The surface that the nanobody covered on this target, a cupin type-2 domain-containing protein from Hyphomicrobiales, combined a few strands with the loops around them.

Target sequence: MKYFHRFDQMEQFAFGPKVTSSFGAKVPGQRMILGLAKKAPGTGSKMHKHNAEQFNYMLQGTATAIVGDEEMIIKAGDVVYMPPDVPHSITAIGDEEVIFLTVKDTFEEFRVDLVGE

Starting nanobody: QVQLQESGGGLVQPGGSLRLSCAASGSVSSRGTSGWYRQVPGKERELVATILRRGDTYFADSARGRFTISRGNAKNTVYLQMNNLKPEDTAVYYCWSRDVSLINGGTWGQGTQVTVSS

This is the structural model for those sequences.
Amino acid sequence: MKYFHRFDQMEQFAFGPKVTSSFGAKVPGQRMILGLAKKAPGTGSKMHKHNAEQFNYMLQGTATAIVGDEEMIIKAGDVVYMPPDVPHSITAIGDEEVIFLTVKDTFEEFRVDLVGE
Amino acid sequence: QVQLQESGGGLVQPGGSLRLSCAASGSVSSRGTSGWYRQVPGKERELVATILRRGDTYFADSARGRFTISRGNAKNTVYLQMNNLKPEDTAVYYCWSRDVSLINGGTWGQGTQVTVSS
């Protein structure tokens, strides 16, 4: 069991290249996964849902976020909450790379579905 | 697929106004977040304004208070009203429309030149 981590010293990888532009590093726990994720300006995700509950804490940049029927502009300091199986899509806008801390649960075997296909 | 065409650019004196239009054509049924960017030669494109599907707006600091962004009644057209124009607003202005079926963001127009000079 490794207790101490540094995101900037970890392998960087695409989190789901068929679904999202997010890339970065993840620390898998027993009940949750903590990641530091990035999106290039103008990129985002397709509309999708997954069985994991998810929080994003925004650290840098500006994005639009759709969760369920709601859409908001989000910036550093904002939190996006995505309950299990609620459709969502996040797209970076503006000039900066979007950076965020993301947490997902591991309560069930992970399953993701695209929405509107 | 959606195609975007900007219009309304041109030459204007400092302090003047222009209204840019972005008309969508082709498969236009799924207009989500749209916006305007601008680019000065040799620099990266920068965000000017964004309008969400439900009408909420966001502006870059350089545009806030002087520009407004709106959507036409049929929602196929997005407008940028630019007031109190300054020489530093000179740029090519690009319309952008989000597409949630794509990872790489959305669709861009061809651009329209705005020049603020006497």
């Amino acid at each position: 069991m490794k207790y101490f981590h540094r995101f900037d010293q970890m392998e960087q990888f695409a989190f789901g290249p068929k679904v999202t532009s997010s890339f970065g590093a993840k620390v898998p726990g027993q009940r949750m996964i903590l990641g530091l994720a990035k999106k290039a300006p103008g990129t985002g995700s397709k509309m999708h849902k997954h069985n994991a509950e998810q929080f994003n804490y925004m650290l840098q940049g500006t994005a639009t976020a759709i969760v369920g029927d709601e859409e908001m502009i989000i910036k550093a300091g904002d939190v996006v909450y995505m309950p299990p199986d609620v459709p969502h899509s996040i797209t970076a806008i503006g000039d900066e790379e979007v950076i965020f801390l993301t947490v997902k649960d591991t309560f069930e075997e992970f399953r993701v579905d695209l929405v509107g296909e | 697929q959606v195609q975007l065409q900007e219009s309304g650019g041109g030459l204007v004196q400092p302090g003047g106004s222009l209204r840019l239009s972005c008309a969508a054509s082709g498969s236009v049924s799924s207009r989500g977040t749209s916006g305007w960017y601008r680019q000065v030669p040799g620099k990266e494109r920068e965000l000017v304004a964004t309008i969400l599907r439900r009408g909420d707006t966001y502006f870059a600091d350089s545009a806030r208070g002087r520009f407004t962004i709106s959507r036409g009644n049929a929602k196929n057209t997005v407008y940028l009203q630019m007031n109190n124009l300054k020489p530093e607003d000179t740029a090519v202005y690009y319309c952008w429309s989000r597409d949630v079926s794509l990872i790489n963001g959305g669709t861009w127009g061809q651009g329209t030149q705005v020049t603020v000079s006497s």

Residues are numbered sequentially along each chain, not by an antibody scheme, and all edits are in the binder. None of these binders was made or assayed, so every structure and binding effect is a prediction.

At the outset, the binder's CDR2 lay along target Glu71, Met72 and Ile73. CDR3 reached the target loops around Val19 and Gly44, while framework Tyr37 met target Gly94.

The variant p.Asp56Glu/p.Ser101Ile was predicted to destabilize the complex severely. Asp56 in CDR2 had made no steady contact, and Ser101 in CDR3 had only grazed target Lys46. The variant could not be placed with confidence, and the old contacts did not explain why.

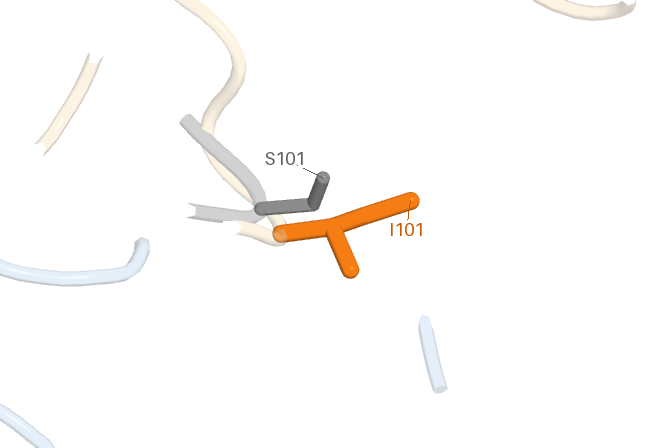
The p.Ser101Ile site, with no target residue near enough to draw; close-ups show old side chains in gray, new ones in orange and target residues in blue. Throughout, dashed lines are the polar contacts of just the one model drawn; the text counts only contacts that most of the models share.

With p.Val100Pro in CDR3, computed binding stayed about level. Proline lost valine's packing on target Met47 but kept the backbone hydrogen bond to it, which may have mattered more. The edit was not kept.

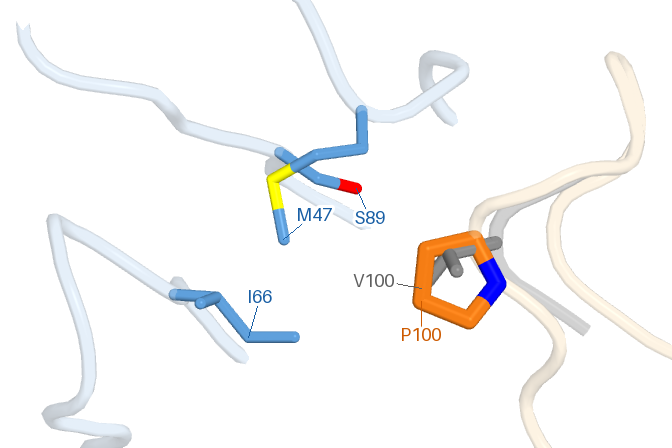
The p.Val100Pro edit with target Met47, Ile66 and Ser89.

Predicted affinity fell with p.Ile103Met. This CDR3 isoleucine had packed against target Lys18 through Ser21 and Lys46, its backbone bonded to target Gly44. Methionine gave no reliable pose; perhaps its flexible chain suited the site less than a compact, branched one.

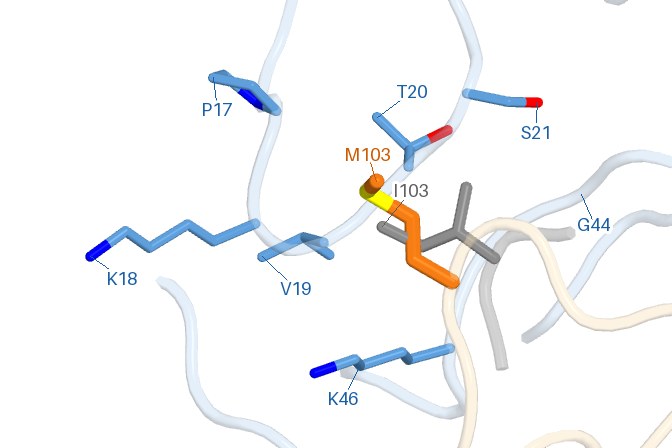
The p.Ile103Met edit with target Pro17 through Ser21, Gly44 and Lys46.

Next, p.Gly105His sent computed binding sharply down. Gly105 in CDR3 had shared a backbone hydrogen bond with target Gly42. A bulky ring may not have fitted so close to that loop, though the variant's pose was too uncertain to tell.

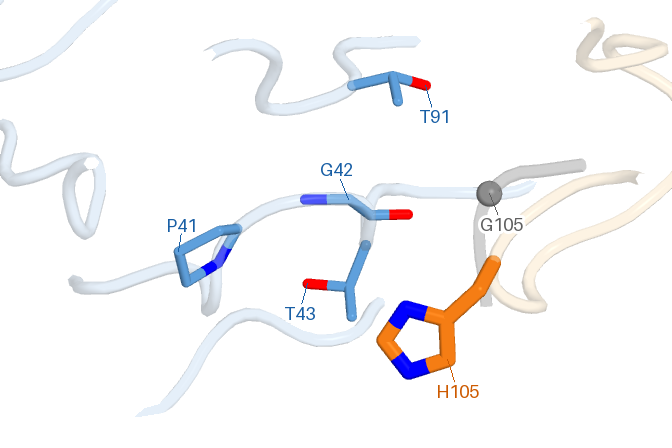
The p.Gly105His variant laid onto the earlier pose, with target Pro41, Gly42, Thr43 and Thr91.

The neighboring edit, p.Gly106Phe, was predicted to stabilize the complex. Glycine had made no steady contact, whereas phenylalanine packed on target Gly42 and Thr91, probably burying unused surface. Binder Arg53 gained packing on target Ile66. Binder Arg98 gave up its salt bridge to target Glu71 and hydrogen bonds to Thr64 and Ser89, and bonded to the target's Ser45 backbone. This became the best design so far.

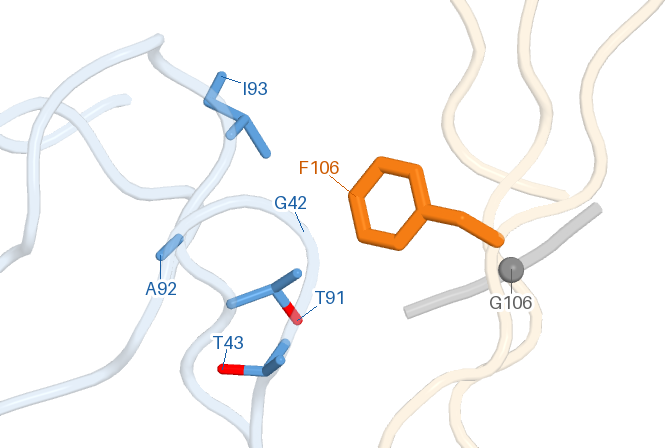
The p.Gly106Phe edit with target Gly42, Thr43 and Thr91 through Ile93.

On this new background, p.Ile103Met lowered predicted affinity again. Methionine kept the backbone bond to target Gly44 but traded packing on Lys18 and Ser21 for Pro17, and binder Leu47 lost contact with target Ile93. The longer chain seemed a poorer match in shape.

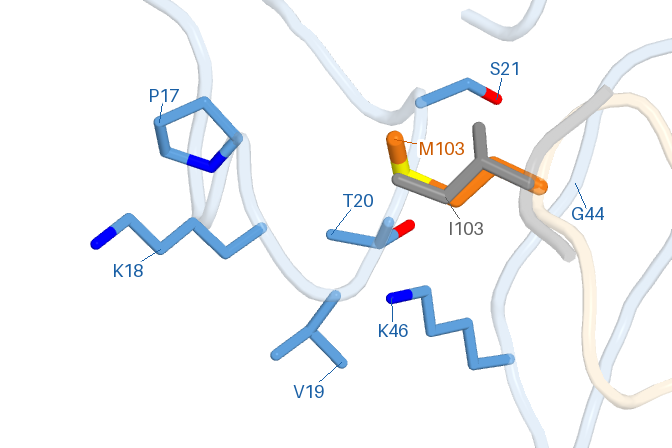
The p.Ile103Met edit in the Phe106 design, with target Pro17 through Ser21, Gly44 and Lys46.

Computed binding went up with p.Arg98Leu/p.Gly105Pro in CDR3. Leucine kept arginine's packing on target Thr91 without its hydrogen bonds to Thr91 and Ser45. Gly105 no longer had a steady contact, and proline packed on target Thr43 and Thr91. Binder Val100 shifted from target Met47 to Ile66, and binder Phe106 left Thr91. Removing a partly buried charge or stiffening the loop could each have helped. Both edits entered the best design so far.

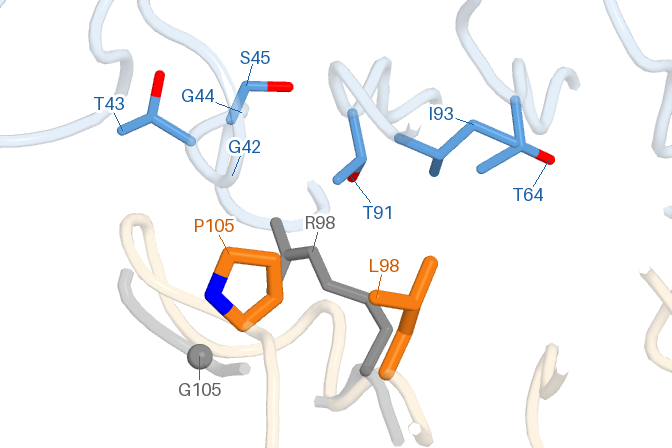
The p.Arg98Leu/p.Gly105Pro edits with target Gly42 through Ser45, Thr64, Thr91 and Ile93.

In CDR2, p.Thr50Asn/p.Arg53Ser caused a steep fall in predicted affinity. Thr50 had packed on target Ile73, while Arg53 had packed on target Ile66 and held Glu71 by a salt bridge and a backbone bond. Serine lacks that reach and charge, but with no dependable pose and two edits, the cause remained open.

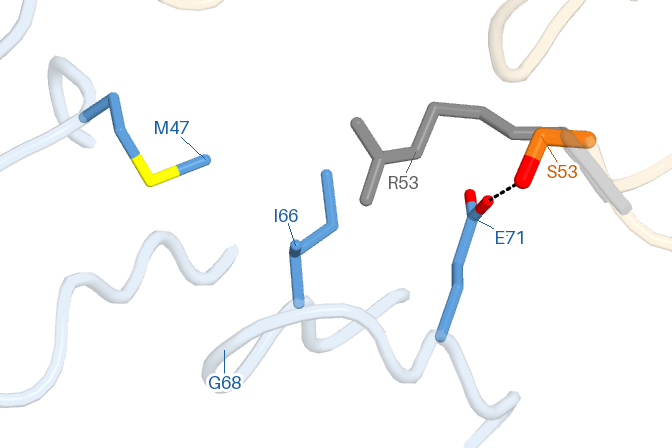
The p.Arg53Ser edit with target Met47, Ile66, Gly68 and Glu71.

The edit p.Pro105Asp was predicted to destabilize the complex greatly. Proline's packing on target Thr43 and Thr91 vanished, and aspartate merely brushed Gly42. The site apparently preferred a compact nonpolar ring to a charge without a partner.

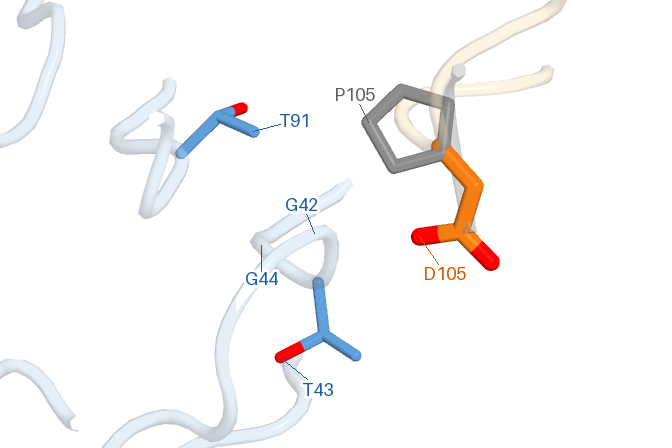
The p.Pro105Asp edit with target Gly42, Thr43, Gly44 and Thr91.

Predicted affinity rose with p.Tyr58Asp in CDR2. Aspartate packed on target Ile73, as tyrosine had, and added a salt bridge to target Lys75. That pairing of opposite charges was the likely benefit, and the variant became the best design so far.

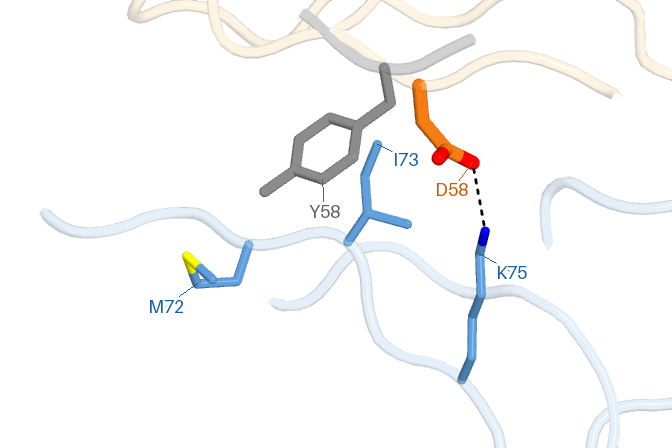
The p.Tyr58Asp edit with target Met72, Ile73 and Lys75.

With p.Ile103Leu, computed binding went down. Leucine preserved the backbone bond to target Gly44 and most packing, exchanging target Ser21 for Lys18. Since the two side chains are isomers, the position of the branch probably mattered.

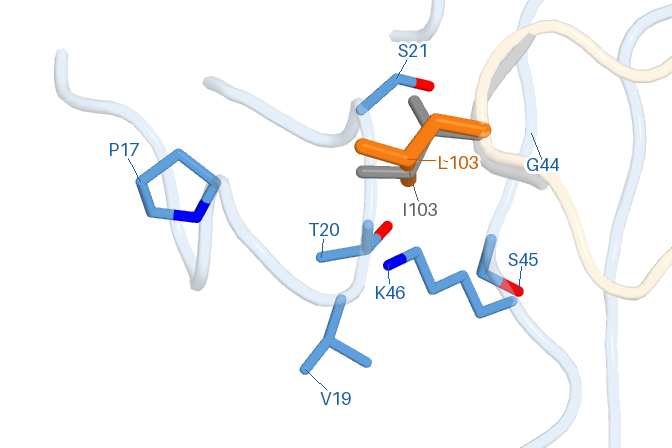
The p.Ile103Leu edit with target Pro17, Val19 through Ser21 and Gly44 through Lys46.

The pair p.Thr33Lys/p.Phe106Leu was predicted to destabilize the complex heavily. Thr33 in CDR1 had hydrogen-bonded to target Glu71, and Phe106 had covered target Gly42 and Ile93. No trustworthy pose emerged. Lysine may have been too long despite its complementary charge, or leucine too small.

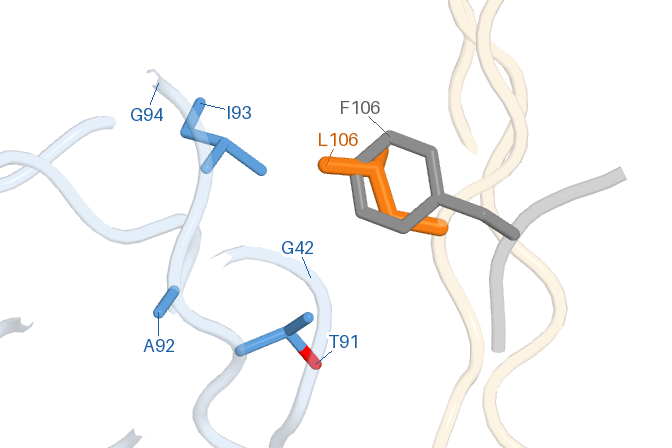
The p.Phe106Leu edit with target Gly42 and Thr91 through Gly94.

For p.Arg54Lys/p.Leu98Val, predicted affinity fell a long way. Lysine in CDR2 kept arginine's contacts with target Asp69 and added a salt bridge, and valine still touched target Thr91. Among other shifts, binder Tyr37 lost a hydrogen bond to the target's Asp95 backbone, and binder Leu47 and Leu52 lost packing on target Ile93 and Met72, respectively. The shorter valine may have altered how the binder sat, but it was not tried alone.

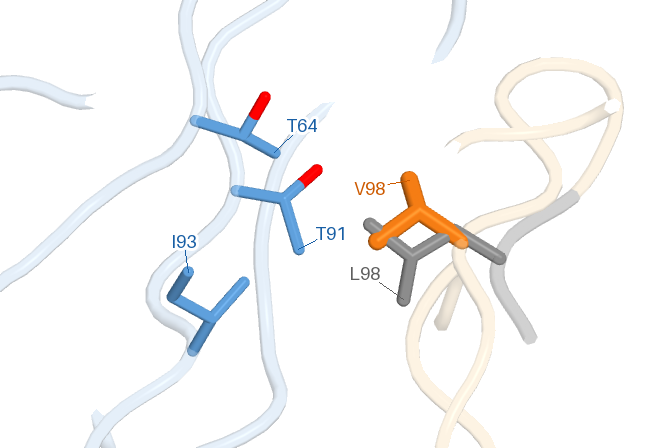
The p.Leu98Val edit with target Thr64, Thr91 and Ile93.

Computed binding dropped steeply with p.Phe106Arg. Arginine hydrogen-bonded to the target's Ile93 backbone but lost the ring's packing on Gly42 and Ile93. A polar bond seemed a poor substitute for nonpolar cover there.

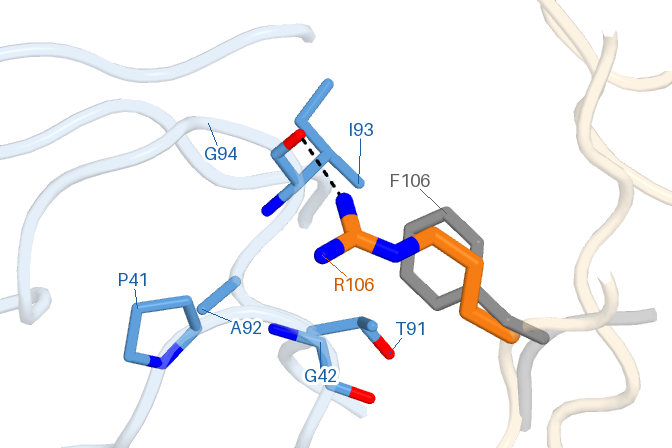
The p.Phe106Arg edit with target Pro41, Gly42 and Thr91 through Gly94.

In CDR3, p.Val100Thr/p.Leu102Ile brought a large fall in predicted affinity. Threonine retained the backbone bond to target Met47 but lost valine's packing on target Ile66, and binder Tyr37 lost its bond to target Asp95. Residue 102 only skimmed target Ser45 and Lys46 before and after. A hydroxyl beside Ile66 was a plausible cost, though the edits were not separated.

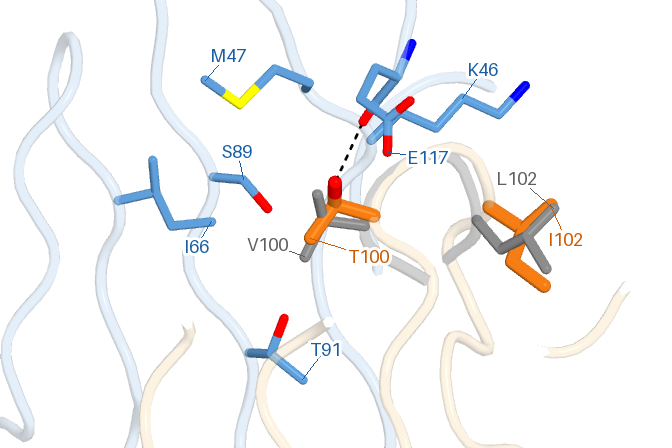
The p.Val100Thr/p.Leu102Ile edits with target Lys46, Met47, Ile66, Ser89, Thr91 and Glu117.

The edit p.Arg54Thr left computed binding essentially unchanged. Arginine's packing and hydrogen bond at target Asp69 disappeared, and threonine hardly reached target Glu71, suggesting that those contacts contributed little. Arginine stayed.

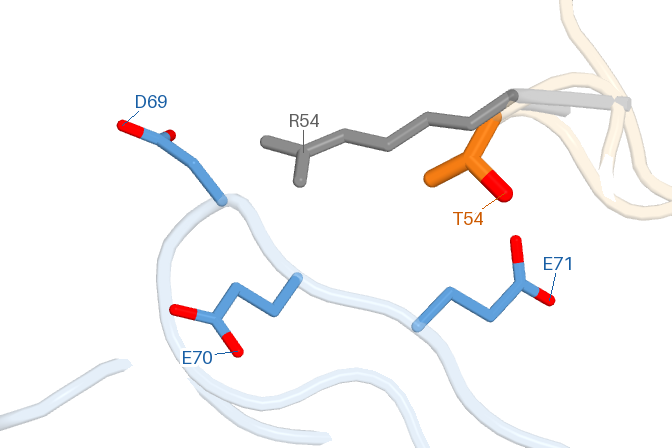
The p.Arg54Thr edit with target Asp69, Glu70 and Glu71.

Predicted affinity held roughly steady with p.Arg54Lys/p.Leu102Ser. Lysine kept the hydrogen bond to target Asp69 without the packing, and serine, like leucine, only grazed target Ser45 and Lys46. Binder Val100 gained packing on target Ser89, while binder Ile103 lost target Ser21. Neither edit was kept, but the tolerance of Lys54 cast more suspicion on Val98 in the earlier pair.

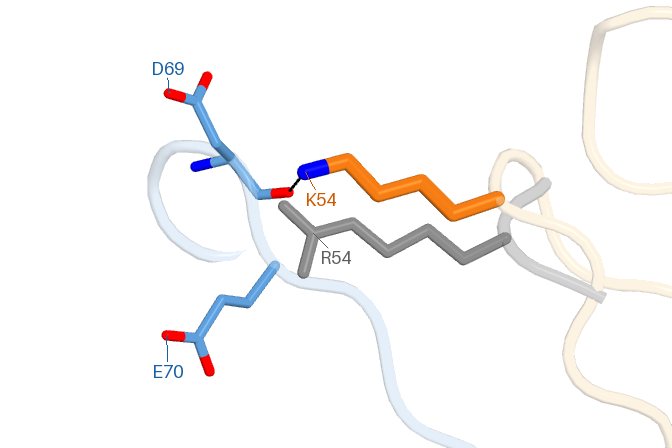
The p.Arg54Lys edit with target Asp69 and Glu70.

In CDR2, p.Leu52Val was predicted to destabilize the complex. Leucine had spanned target Glu71, Met72 and Ile73. Valine missed Met72, presumably because it was too short.

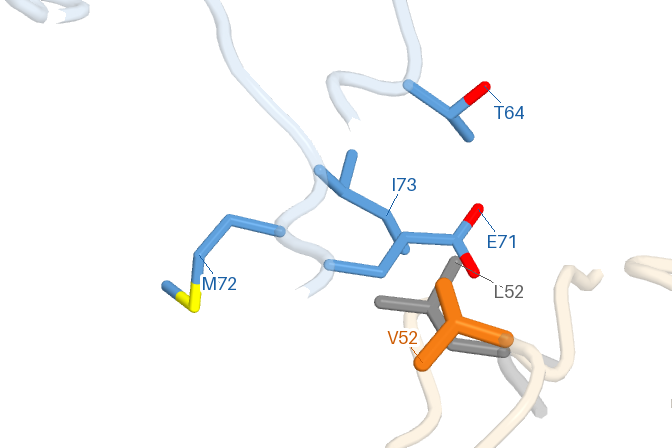
The p.Leu52Val edit with target Thr64 and Glu71 through Ile73.

With p.Leu52Gln, computed binding went far down. Glutamine touched the same target residues as leucine, although binder Tyr37 lost its bond to target Asp95. Reach was seemingly not enough, as burying an amide without a partner costs favorable interactions with water.

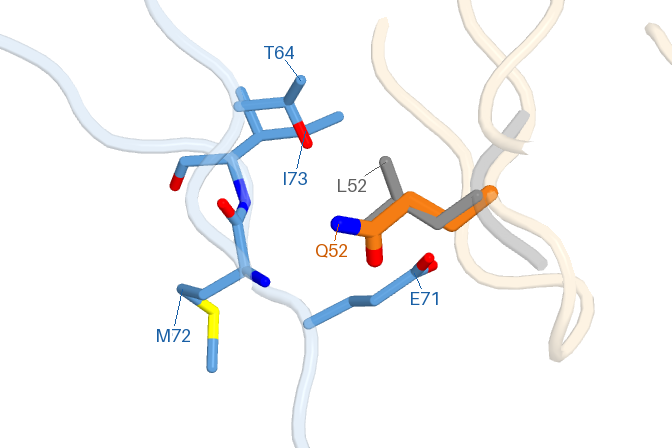
The p.Leu52Gln edit with target Thr64 and Glu71 through Ile73.

The best design overall carried p.Tyr58Asp/p.Arg98Leu/p.Gly105Pro/p.Gly106Phe. Its predicted affinity was far above that of the start, and its interface was modelled with confidence.

Final nanobody: QVQLQESGGGLVQPGGSLRLSCAASGSVSSRGTSGWYRQVPGKERELVATILRRGDTDFADSARGRFTISRGNAKNTVYLQMNNLKPEDTAVYYCWSLDVSLINPFTWGQGTQVTVSS

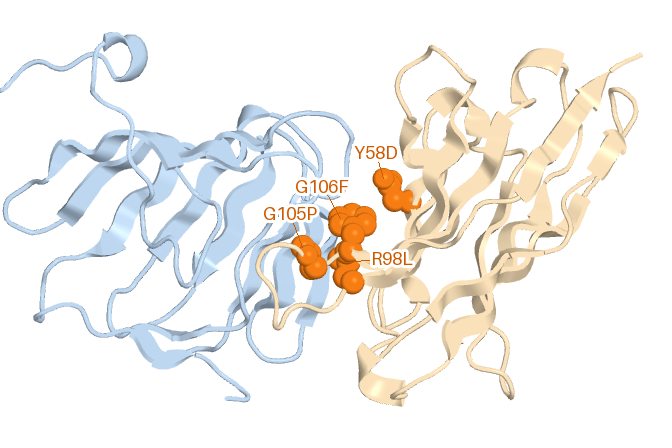
The final complex, with the target in pale blue, the binder in pale orange and the side chains that differ from the start as orange spheres.

For this target, the predictions favored well-fitted nonpolar side chains in CDR3: isoleucine at 103 against target Val19 through Ser21 and Lys46, phenylalanine at 106 over target Gly42 and Ile93, and Leu98 together with Pro105 around target Thr91. Binder Val100 and Ile103 also supplied backbone bonds to target Met47 and Gly44. In CDR2, they favored leucine at 52 along target Glu71 through Ile73 and aspartate at 58 facing target Lys75.

Binder Thr33 and Arg53 at target Glu71, and Thr50 at target Ile73, looked worth preserving, although they were changed only in pairs. Binder Tyr37, Leu47 and Trp96, never edited, met the target loop at Ile93. Position 54, and probably 102, had some freedom. The predictions argued against a shorter or polar side chain at 52, methionine or leucine at 103, histidine or aspartate at 105, and arginine at 106.